# Tuning a nanobody against a Nif11 domain-containing protein

Our target is a Nif11 domain-containing protein from Desulfovibrionaceae, possibly just one domain of it: MSIDDALAYMKRMREDPAFRTQVQALHDGDDQDAAWAFVKEQGYEFNFSEFLQAQQEDMESLTLATPQ

Our starting binder is a nanobody: QVQLVESGGGLVQAGGSLRLSCAASGSISRNNAMGWYRQAPGKQRELVAAINSGGEIYYADSVKGRFTISRDNAKNTVYLQMNSLKPGDTAVYYCNLNPLLGLPELNYWGQGTQVTVSS

Backbone model:
């Protein structure tokens, strides 16, 4: 469990459309336990704090770093 | 699909307190996080505090011990109690709703409320 795993997860979400679609489907089903379990099964272990920090870094590196 | 309504900003002297509120409405997933980011002129937006539907909390180091986040899940409303305010806390504070595990493009944002701390 680490911020490095959360950062790798964000990169995979950006680079792998099939992976992103699969995560979206679990998210749309509103089954958070299943979505978190799938992400862990894919080799990414992180907690709430680590996810937020990784998402922040992802926003800072892209055009979405500033709120609209 | 999701609307966020912020309130509670304003002008306060250093050492004072303010309480921000943000109410979410629309098509909201049961499992999400709500919180605030802030952005001062010429600076990058920074995450201030967040709380998920299960009650887990994050604070940025710069606000720990001074700010308290809380949430009313029944009203989809998040509150930020800001104590011991400093001029460095001056910024536009943006409410955020994060459906979690997604790219940041899936987050929802309020229009922002100005907080100004005078010395």
């Amino acid at each position: 469990m680490s911020i490095d795993d959360a950062l790798a997860y964000m990169k995979r979400m950006r680079e792998d459309p099939a992976f992103r679609t699969q995560v979206q489907a679990l998210h749309d089903g509103d089954d958070q336990d299943a979505a978190w379990a799938f992400v862990k099964e894919q080799g990414y272990e992180f907690n709430f704090s680590e996810f937020l920090q990784a998402q922040q870094e992802d926003m800072e590196s892209l055009t979405l770093a500033t709120p609209q | 699909q999701v609307q966020l309504v912020e309130s509670g900003g304003g002008l306060v002297q250093a050492g004072g307190s303010l309480r921000l509120s943000c109410a979410a409405s629309g098509s909201i997933s049961r499992n999400n996080a709500m919180g605030w980011y802030r952005q001062a002129p010429g600076k990058q937006r920074e995450l201030v505090a967040a709380i998920n539907s299960g009650g887990e909390i994050y604070y940025a180091d710069s606000v720990k011990g001074r700010f308290t986040i809380s949430r009313d899940n029944a009203k989809n409303t998040v509150y930020l109690q800001m104590n011991s305010l400093k001029p460095g806390d001056t910024a536009v504070y943006y409410c955020n709703l994060n459906p979690l595990l997604g790219l940041p493009e899936l987050n929802y944002w309020g229009q922002g409320t100005q907080v100004t701390v005078s010395s």

The site is mostly helical. It includes the target's aromatic Tyr9, Trp36, Phe48 and Phe51, along with polar residues such as Arg14, Arg20, His27 and Gln55. The nanobody lays its CDR3 loop across this surface, while CDR1, CDR2 and part of the framework meet the surroundings. We number residues sequentially along each chain, without an antibody scheme.

Everything here, structures and outcomes alike, comes from prediction, so treat it as plausible guesswork that no experiment has checked. Each candidate adds one mutation to the baseline, meaning the best design so far, and is compared with it.

## Gly102Asp

We begin in CDR3 with Gly102Asp, which ranks better than the starting design. Glycine offers only a backbone hydrogen bond to the target's Gln55. Aspartate keeps that bond, rests against Met13, forms a salt bridge with Arg20 and hydrogen-bonds to Gln24. The binder's neighbouring Leu103 also reaches Arg20, while its Arg45 leaves the target's Pro67.

These new contacts may help, but so might replacing a very flexible residue in the loop. Asp102 becomes part of the baseline.

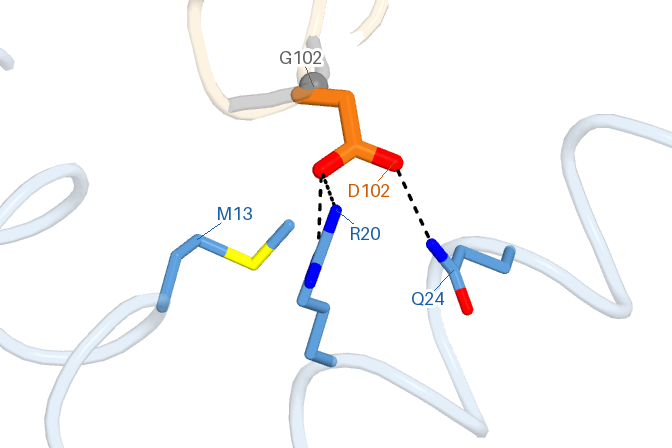
Gly102Asp beside target Met13, Arg20 and Gln24, with the old side chain in gray, the new one in orange and target residues in blue. Dashes in these pictures mark polar contacts in a single prediction; some don't hold up in repeat predictions, and the text doesn't count them.

## Asp102Glu

Lengthen that side chain by one carbon, with Asp102Glu, and the candidate underperforms in silico. The backbone bond to the target's Gln55 survives, but the contacts with Met13, Arg20 and Gln24 disappear. The binder's Leu103 also loses Arg20, and its Pro104 loses Asp58. The charge is unchanged, so we might infer that the longer arm places it poorly. We keep aspartate.

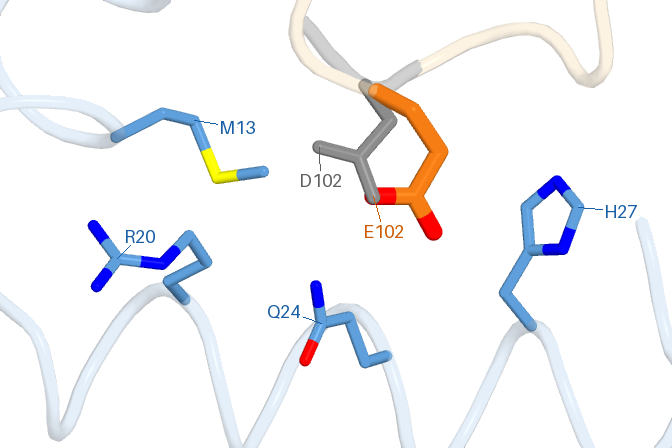
Asp102Glu with target Met13, Arg20, Gln24 and His27.

## Asn107Leu

Asn107Leu, toward the end of CDR3, is expected to reduce affinity sharply. Asparagine hydrogen-bonds to the target's Gln55, whereas leucine, similar in size but nonpolar, only grazes Gln55 and Met59. Other contacts rearrange: the binder's Asn31 gains the target's His27, but Leu100 loses its backbone bond there and Asp102 loses its salt bridge. The asparagine's amide probably helps hold the loop in place, and it stays.

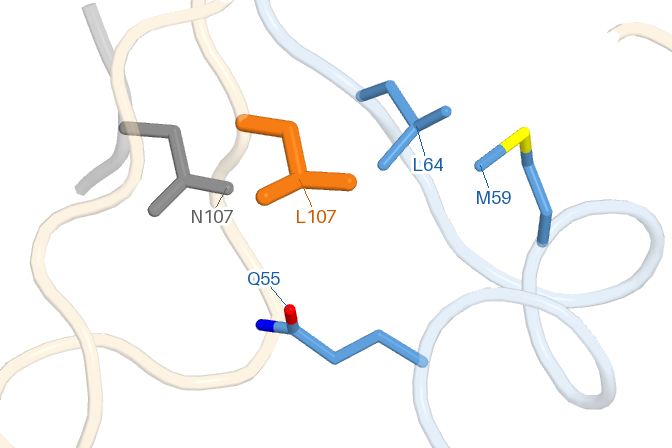
Asn107Leu with target Gln55, Met59 and Leu64.

## Leu101Tyr

With Leu101Tyr, the candidate ranks far worse. This CDR3 leucine nestles among the target's Tyr9, Ala35, Trp36 and Phe46. Tyrosine preserves the backbone hydrogen bond to Tyr9 but packs only against Trp36, and the binder's Leu100 loses its bond to His27. Notice that a larger side chain can end up touching less. This hydrophobic pocket seems to suit a branched aliphatic group better than a flat ring with a hydroxyl, so we retain leucine.

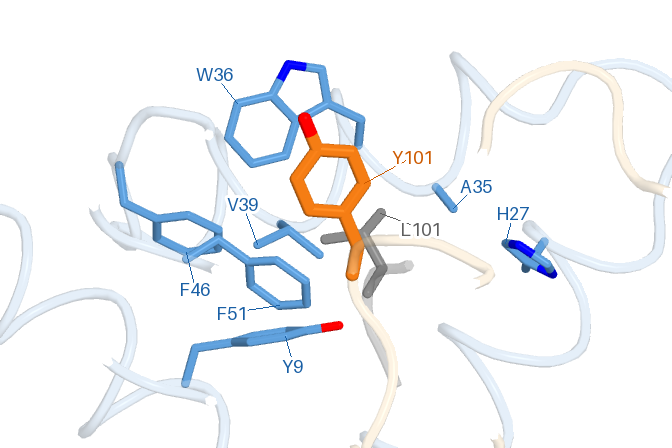
Leu101Tyr with target Tyr9, His27, Ala35, Trp36, Val39, Phe46 and Phe51.

## Pro99Asp

Pro99Asp, also in CDR3, is predicted to diminish binding greatly. Proline's backbone hydrogen-bonds to the target's His27, while aspartate finds no stable partner. The binder's Leu100 loses His27 too, and Leu101 slips away from Tyr9 and Phe46, although Ala50 and Asp102 pick up some packing. Proline restricts the backbone, and that restriction may be what positions the two leucines after it. The baseline is unchanged.

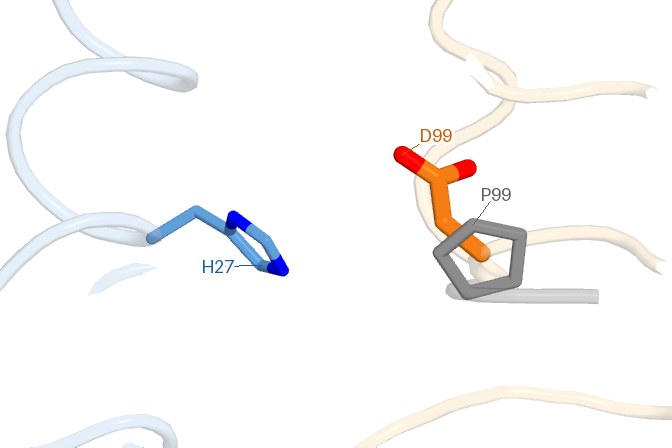
Pro99Asp with target His27.

## Leu103Ile

Now we move a single branch: Leu103Ile underperforms in silico by a wide margin. The CDR3 leucine lies against the target's Met13, Arg14 and Arg20, and isoleucine trades Arg14 for Gln24. Along the loop, Leu100 loses its bond to His27, Leu101 loses packing against Tyr9 and Ala35, and Asp102 comes near the target's similarly charged Asp58. Branching next to the backbone may distort the loop, even though hydrophobicity hardly changes. Leucine remains.

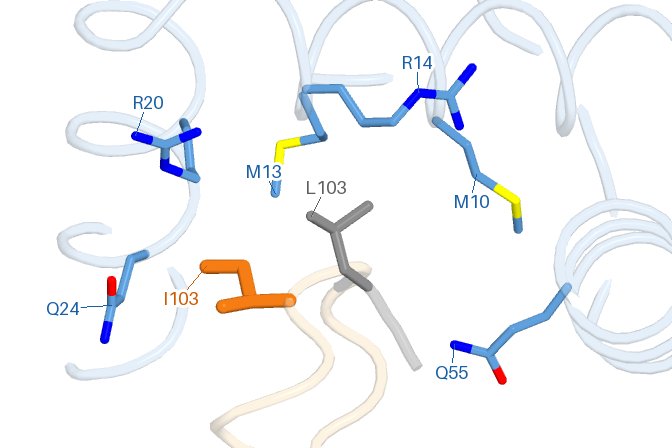
Leu103Ile with target Met10, Met13, Arg14, Arg20, Gln24 and Gln55.

## Asp102Gln

Returning to position 102, Asp102Gln ranks about the same as the baseline. Like glutamate, glutamine keeps only the backbone bond to the target's Gln55, giving up Met13, Arg20 and Gln24. This time, however, no other contacts are lost.

That should make us cautious about crediting aspartate's salt bridge, since a neutral residue does about as well without it. Leaving the neighbouring residues undisturbed may matter more. With no gain on offer, Asp102 stays.

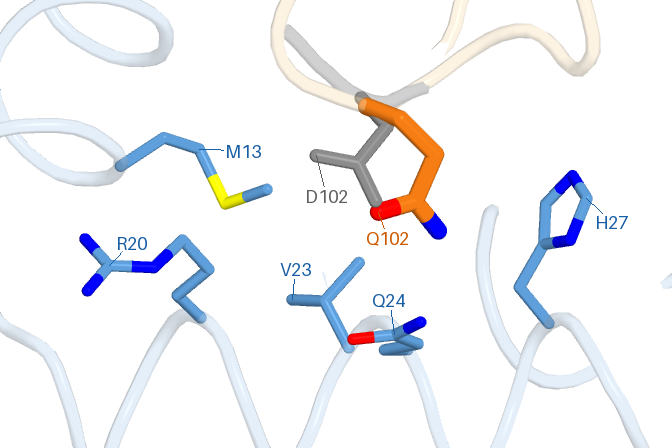
Asp102Gln with target Met13, Arg20, Val23, Gln24 and His27.

## Glu105Arg

Reversing a CDR3 charge with Glu105Arg is expected to reduce affinity substantially. Glutamate forms a salt bridge with the target's Arg14, despite sitting near the negative Asp58. Arginine merely brushes Gln24, and the binder shifts on the target. Leu100 loses its bond to His27, and Asp102 loses Met13 and Arg20. The attraction to Arg14 apparently outweighs any repulsion from Asp58, so we keep glutamate.

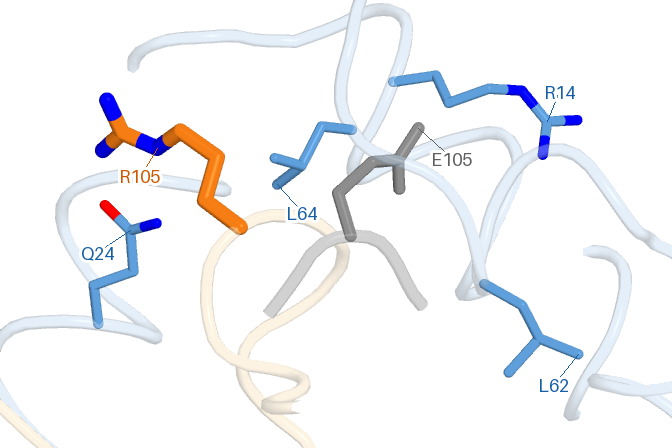
Glu105Arg with target Arg14, Gln24, Leu62 and Leu64.

## Leu100Tyr

The Leu100Tyr candidate ranks much worse. In the baseline, this CDR3 leucine sits against three target aromatics, Trp36, Phe48 and Phe51. Tyrosine holds both phenylalanines and the backbone bond to His27 but loses Trp36. Elsewhere, the binder's Asp102 leaves Met13 and its Ala50 meets Phe48. An aromatic patch need not want an aromatic partner: the ring may simply be too bulky here, though these modest changes only partly explain so large a drop. We stay with leucine.

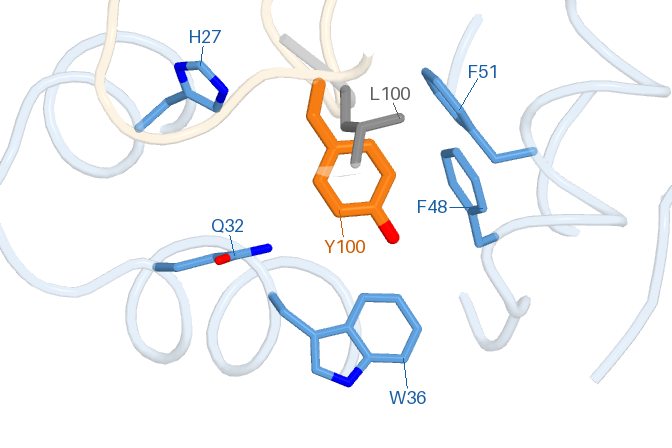
Leu100Tyr with target His27, Gln32, Trp36, Phe48 and Phe51.

## Asn98Arg

Near the start of CDR3, Asn98Arg is predicted to diminish binding severely. Both residues hydrogen-bond to the target's Gln55, so we have to look at the neighbours. The binder's Pro99 loses its bond to His27, Leu100 loses Phe51 and Asp102 loses Met13. The long, charged arginine presumably makes its bond at the cost of displacing the loop. Asparagine is retained.

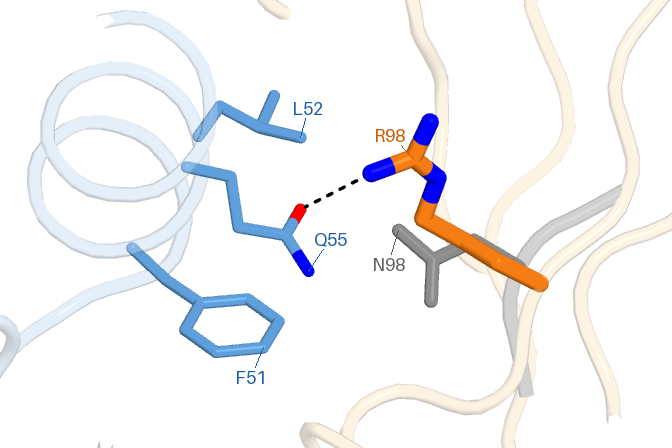
Asn98Arg with target Phe51, Leu52 and Gln55.

## Asn107Thr

Asn107Thr puts a different polar residue at 107, and it ranks far worse. Threonine hardly reaches the target's Gln55, and asparagine's hydrogen bond is gone. No other contacts change, which makes this a cleaner comparison than the leucine candidate. Together, they suggest that the position needs both a hydrogen-bonding group and the reach to deliver it. We keep Asn107.

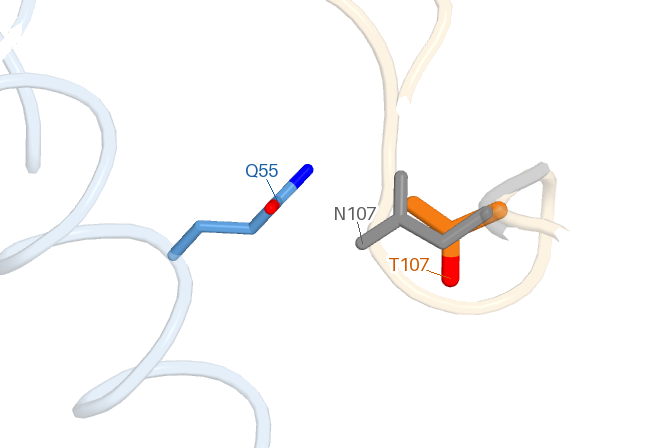
Asn107Thr with target Gln55.

## Tyr58Met

Over in CDR2, Tyr58Met leaves predicted binding essentially unchanged. Tyrosine lies against the target's Ser49, Leu52 and Gln53, and methionine covers the same residues. This spot appears to need a sizeable side chain for packing, with no special demand for a ring or hydroxyl. The baseline keeps tyrosine.

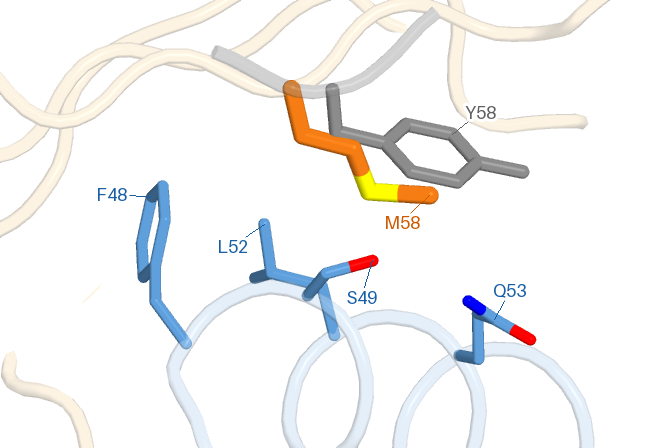
Tyr58Met with target Phe48, Ser49, Leu52 and Gln53.

## Pro99His

Pro99His underperforms heavily in silico. The backbone bond to the target's His27 disappears, and the new histidine only skims Phe51. The binder's Asn31 gains Trp36 and Asn98 gains Leu52, but its Tyr37, Tyr58 and Asp102 lose Met59, Leu52 and Met13, respectively. Changes this widespread fit the idea that proline shapes the loop and thereby seats the whole nanobody. Proline stays.

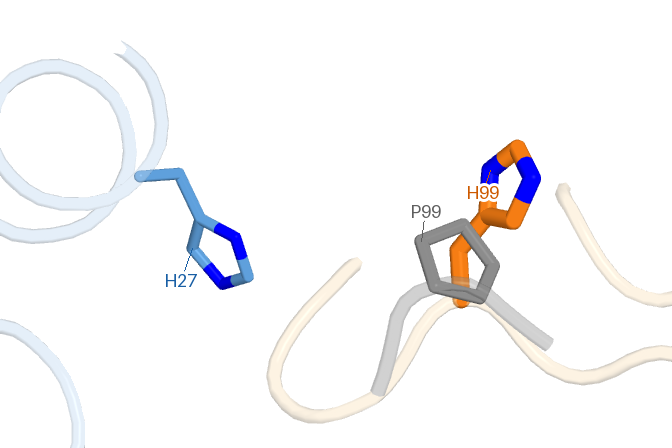
Pro99His with target His27.

## Asn31Gly

In CDR1, Asn31Gly is expected to enhance affinity. Asparagine rests against the target's Gln32, while glycine, with no side chain, scarcely meets it. Nothing is gained elsewhere, so the contacts do not explain the result. Perhaps glycine relieves crowding or allows a more comfortable backbone shape. We carry Gly31 forward alongside Asp102 as the new baseline.

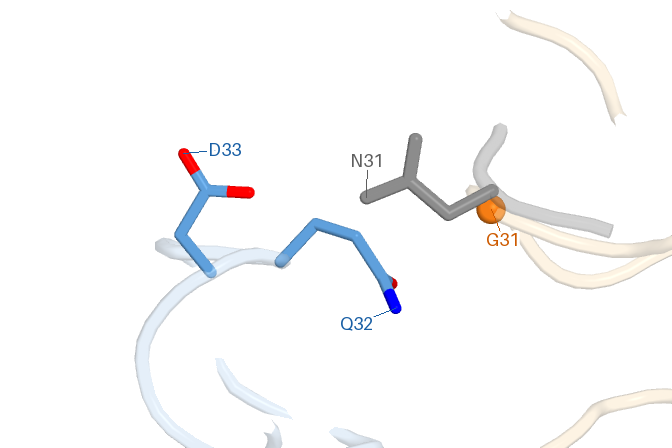
Asn31Gly with target Gln32 and Asp33.

## Leu106Ala

Trimming CDR3 with Leu106Ala makes no real difference to the ranking. Leucine only lightly touches the target's Arg20 and Gln24, and alanine still grazes Arg20. The binder's Leu101 adds a contact with Val39. Unlike the other CDR3 leucines, this one seems to contribute little to the interface. The mutation is not carried forward.

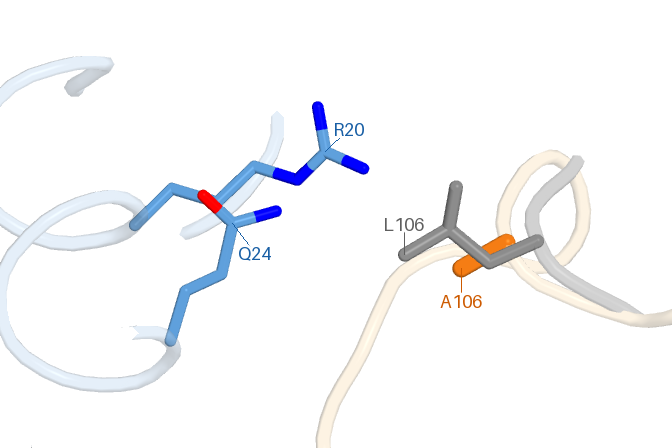
Leu106Ala with target Arg20 and Gln24.

## Pro104Asp

For Pro104Asp, the prediction is greatly diminished binding. This CDR3 proline packs against the target's Gln55, Asp58 and Met59. Aspartate abandons them for a salt bridge with Arg20 and a backbone hydrogen bond to Gln24. Meanwhile, the binder's Asp102 loses its own bridge to Arg20, and Pro99 and Leu100 both lose their bonds to His27. The new salt bridge thus replaces an existing one, apparently at the expense of the loop's fit. We retain proline.

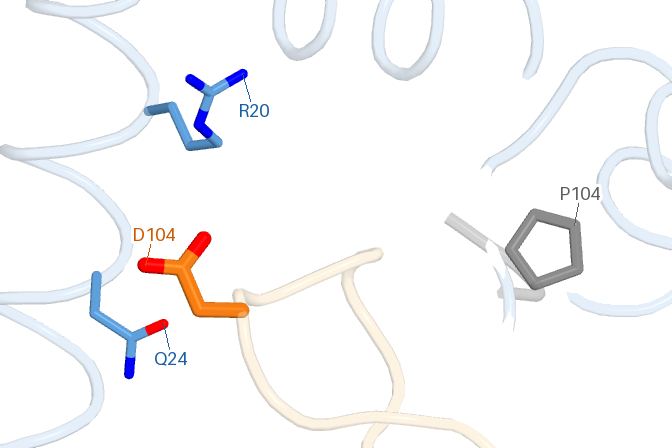
Pro104Asp with target Arg20 and Gln24, showing the old binder laid onto the new pose.

## Pro99Ser

With Pro99Ser, the candidate ranks far worse. Serine keeps the backbone bond to the target's His27, and no other contacts change, so they cannot account for the drop. What aspartate, histidine and serine share is the absence of proline's ring, which points to backbone constraint as the likely requirement. The baseline stands.

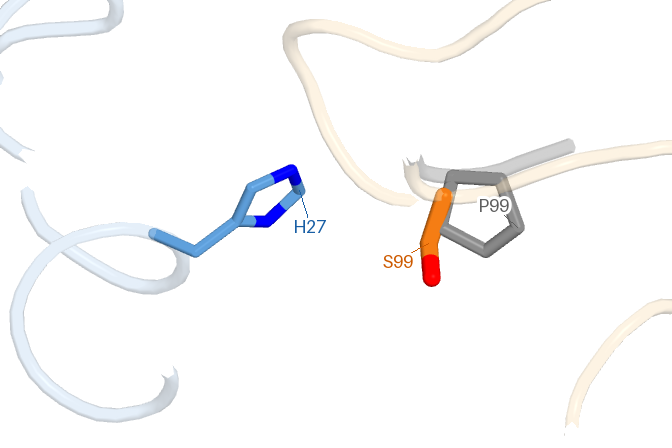
Pro99Ser with target His27.

## Asn31Gly and Gly102Asp together

The best design carries Asn31Gly and Gly102Asp. It ranks far better than the start, and its interface is predicted with confidence.

Here is its sequence: QVQLVESGGGLVQAGGSLRLSCAASGSISRGNAMGWYRQAPGKQRELVAAINSGGEIYYADSVKGRFTISRDNAKNTVYLQMNSLKPGDTAVYYCNLNPLLDLPELNYWGQGTQVTVSS

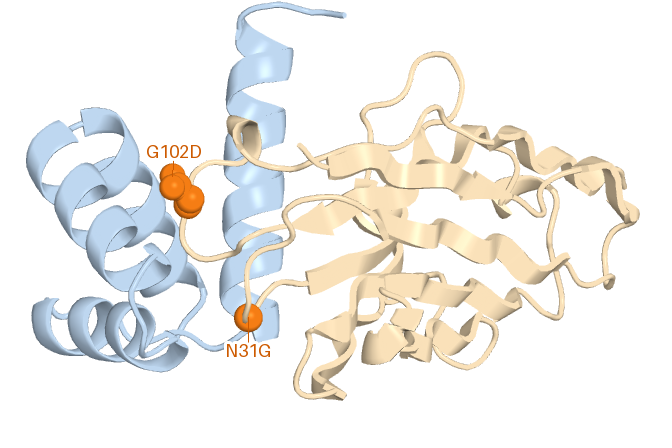
The final complex, with the target in pale blue, the binder in pale orange and the side chains that differ from the start as orange spheres.

## What this target wants from a binder

The predictions favor a precisely shaped CDR3. On the binder, they favor Leu100 and Leu101 in the target's aromatic cluster, Leu103 against Met13, Arg14 and Arg20, and prolines at 99 and 104. They also favor asparagines at 98 and 107, both bonding to the target's Gln55, and a negative Glu105 facing its Arg14.

Position 102 does best with aspartate or glutamine, so charge seems optional there, and glycine is preferred to asparagine at 31. There is room to vary elsewhere, since methionine serves at 58 and alanine at 106. Around the loop, the modelled interface also uses the binder's Ala33, Asn52 and Glu56 against the target's Phe48, and framework residues against Leu52, Gln56 and Met59, though no candidate tests these positions.

The predictions argue against tyrosine at 100 or 101, isoleucine at 103, glutamate at 102, arginine at 98 or 105, and giving up either proline or the amide at 107. Above all, they favor preserving the fit of the whole loop over gaining a contact that unsettles its neighbours.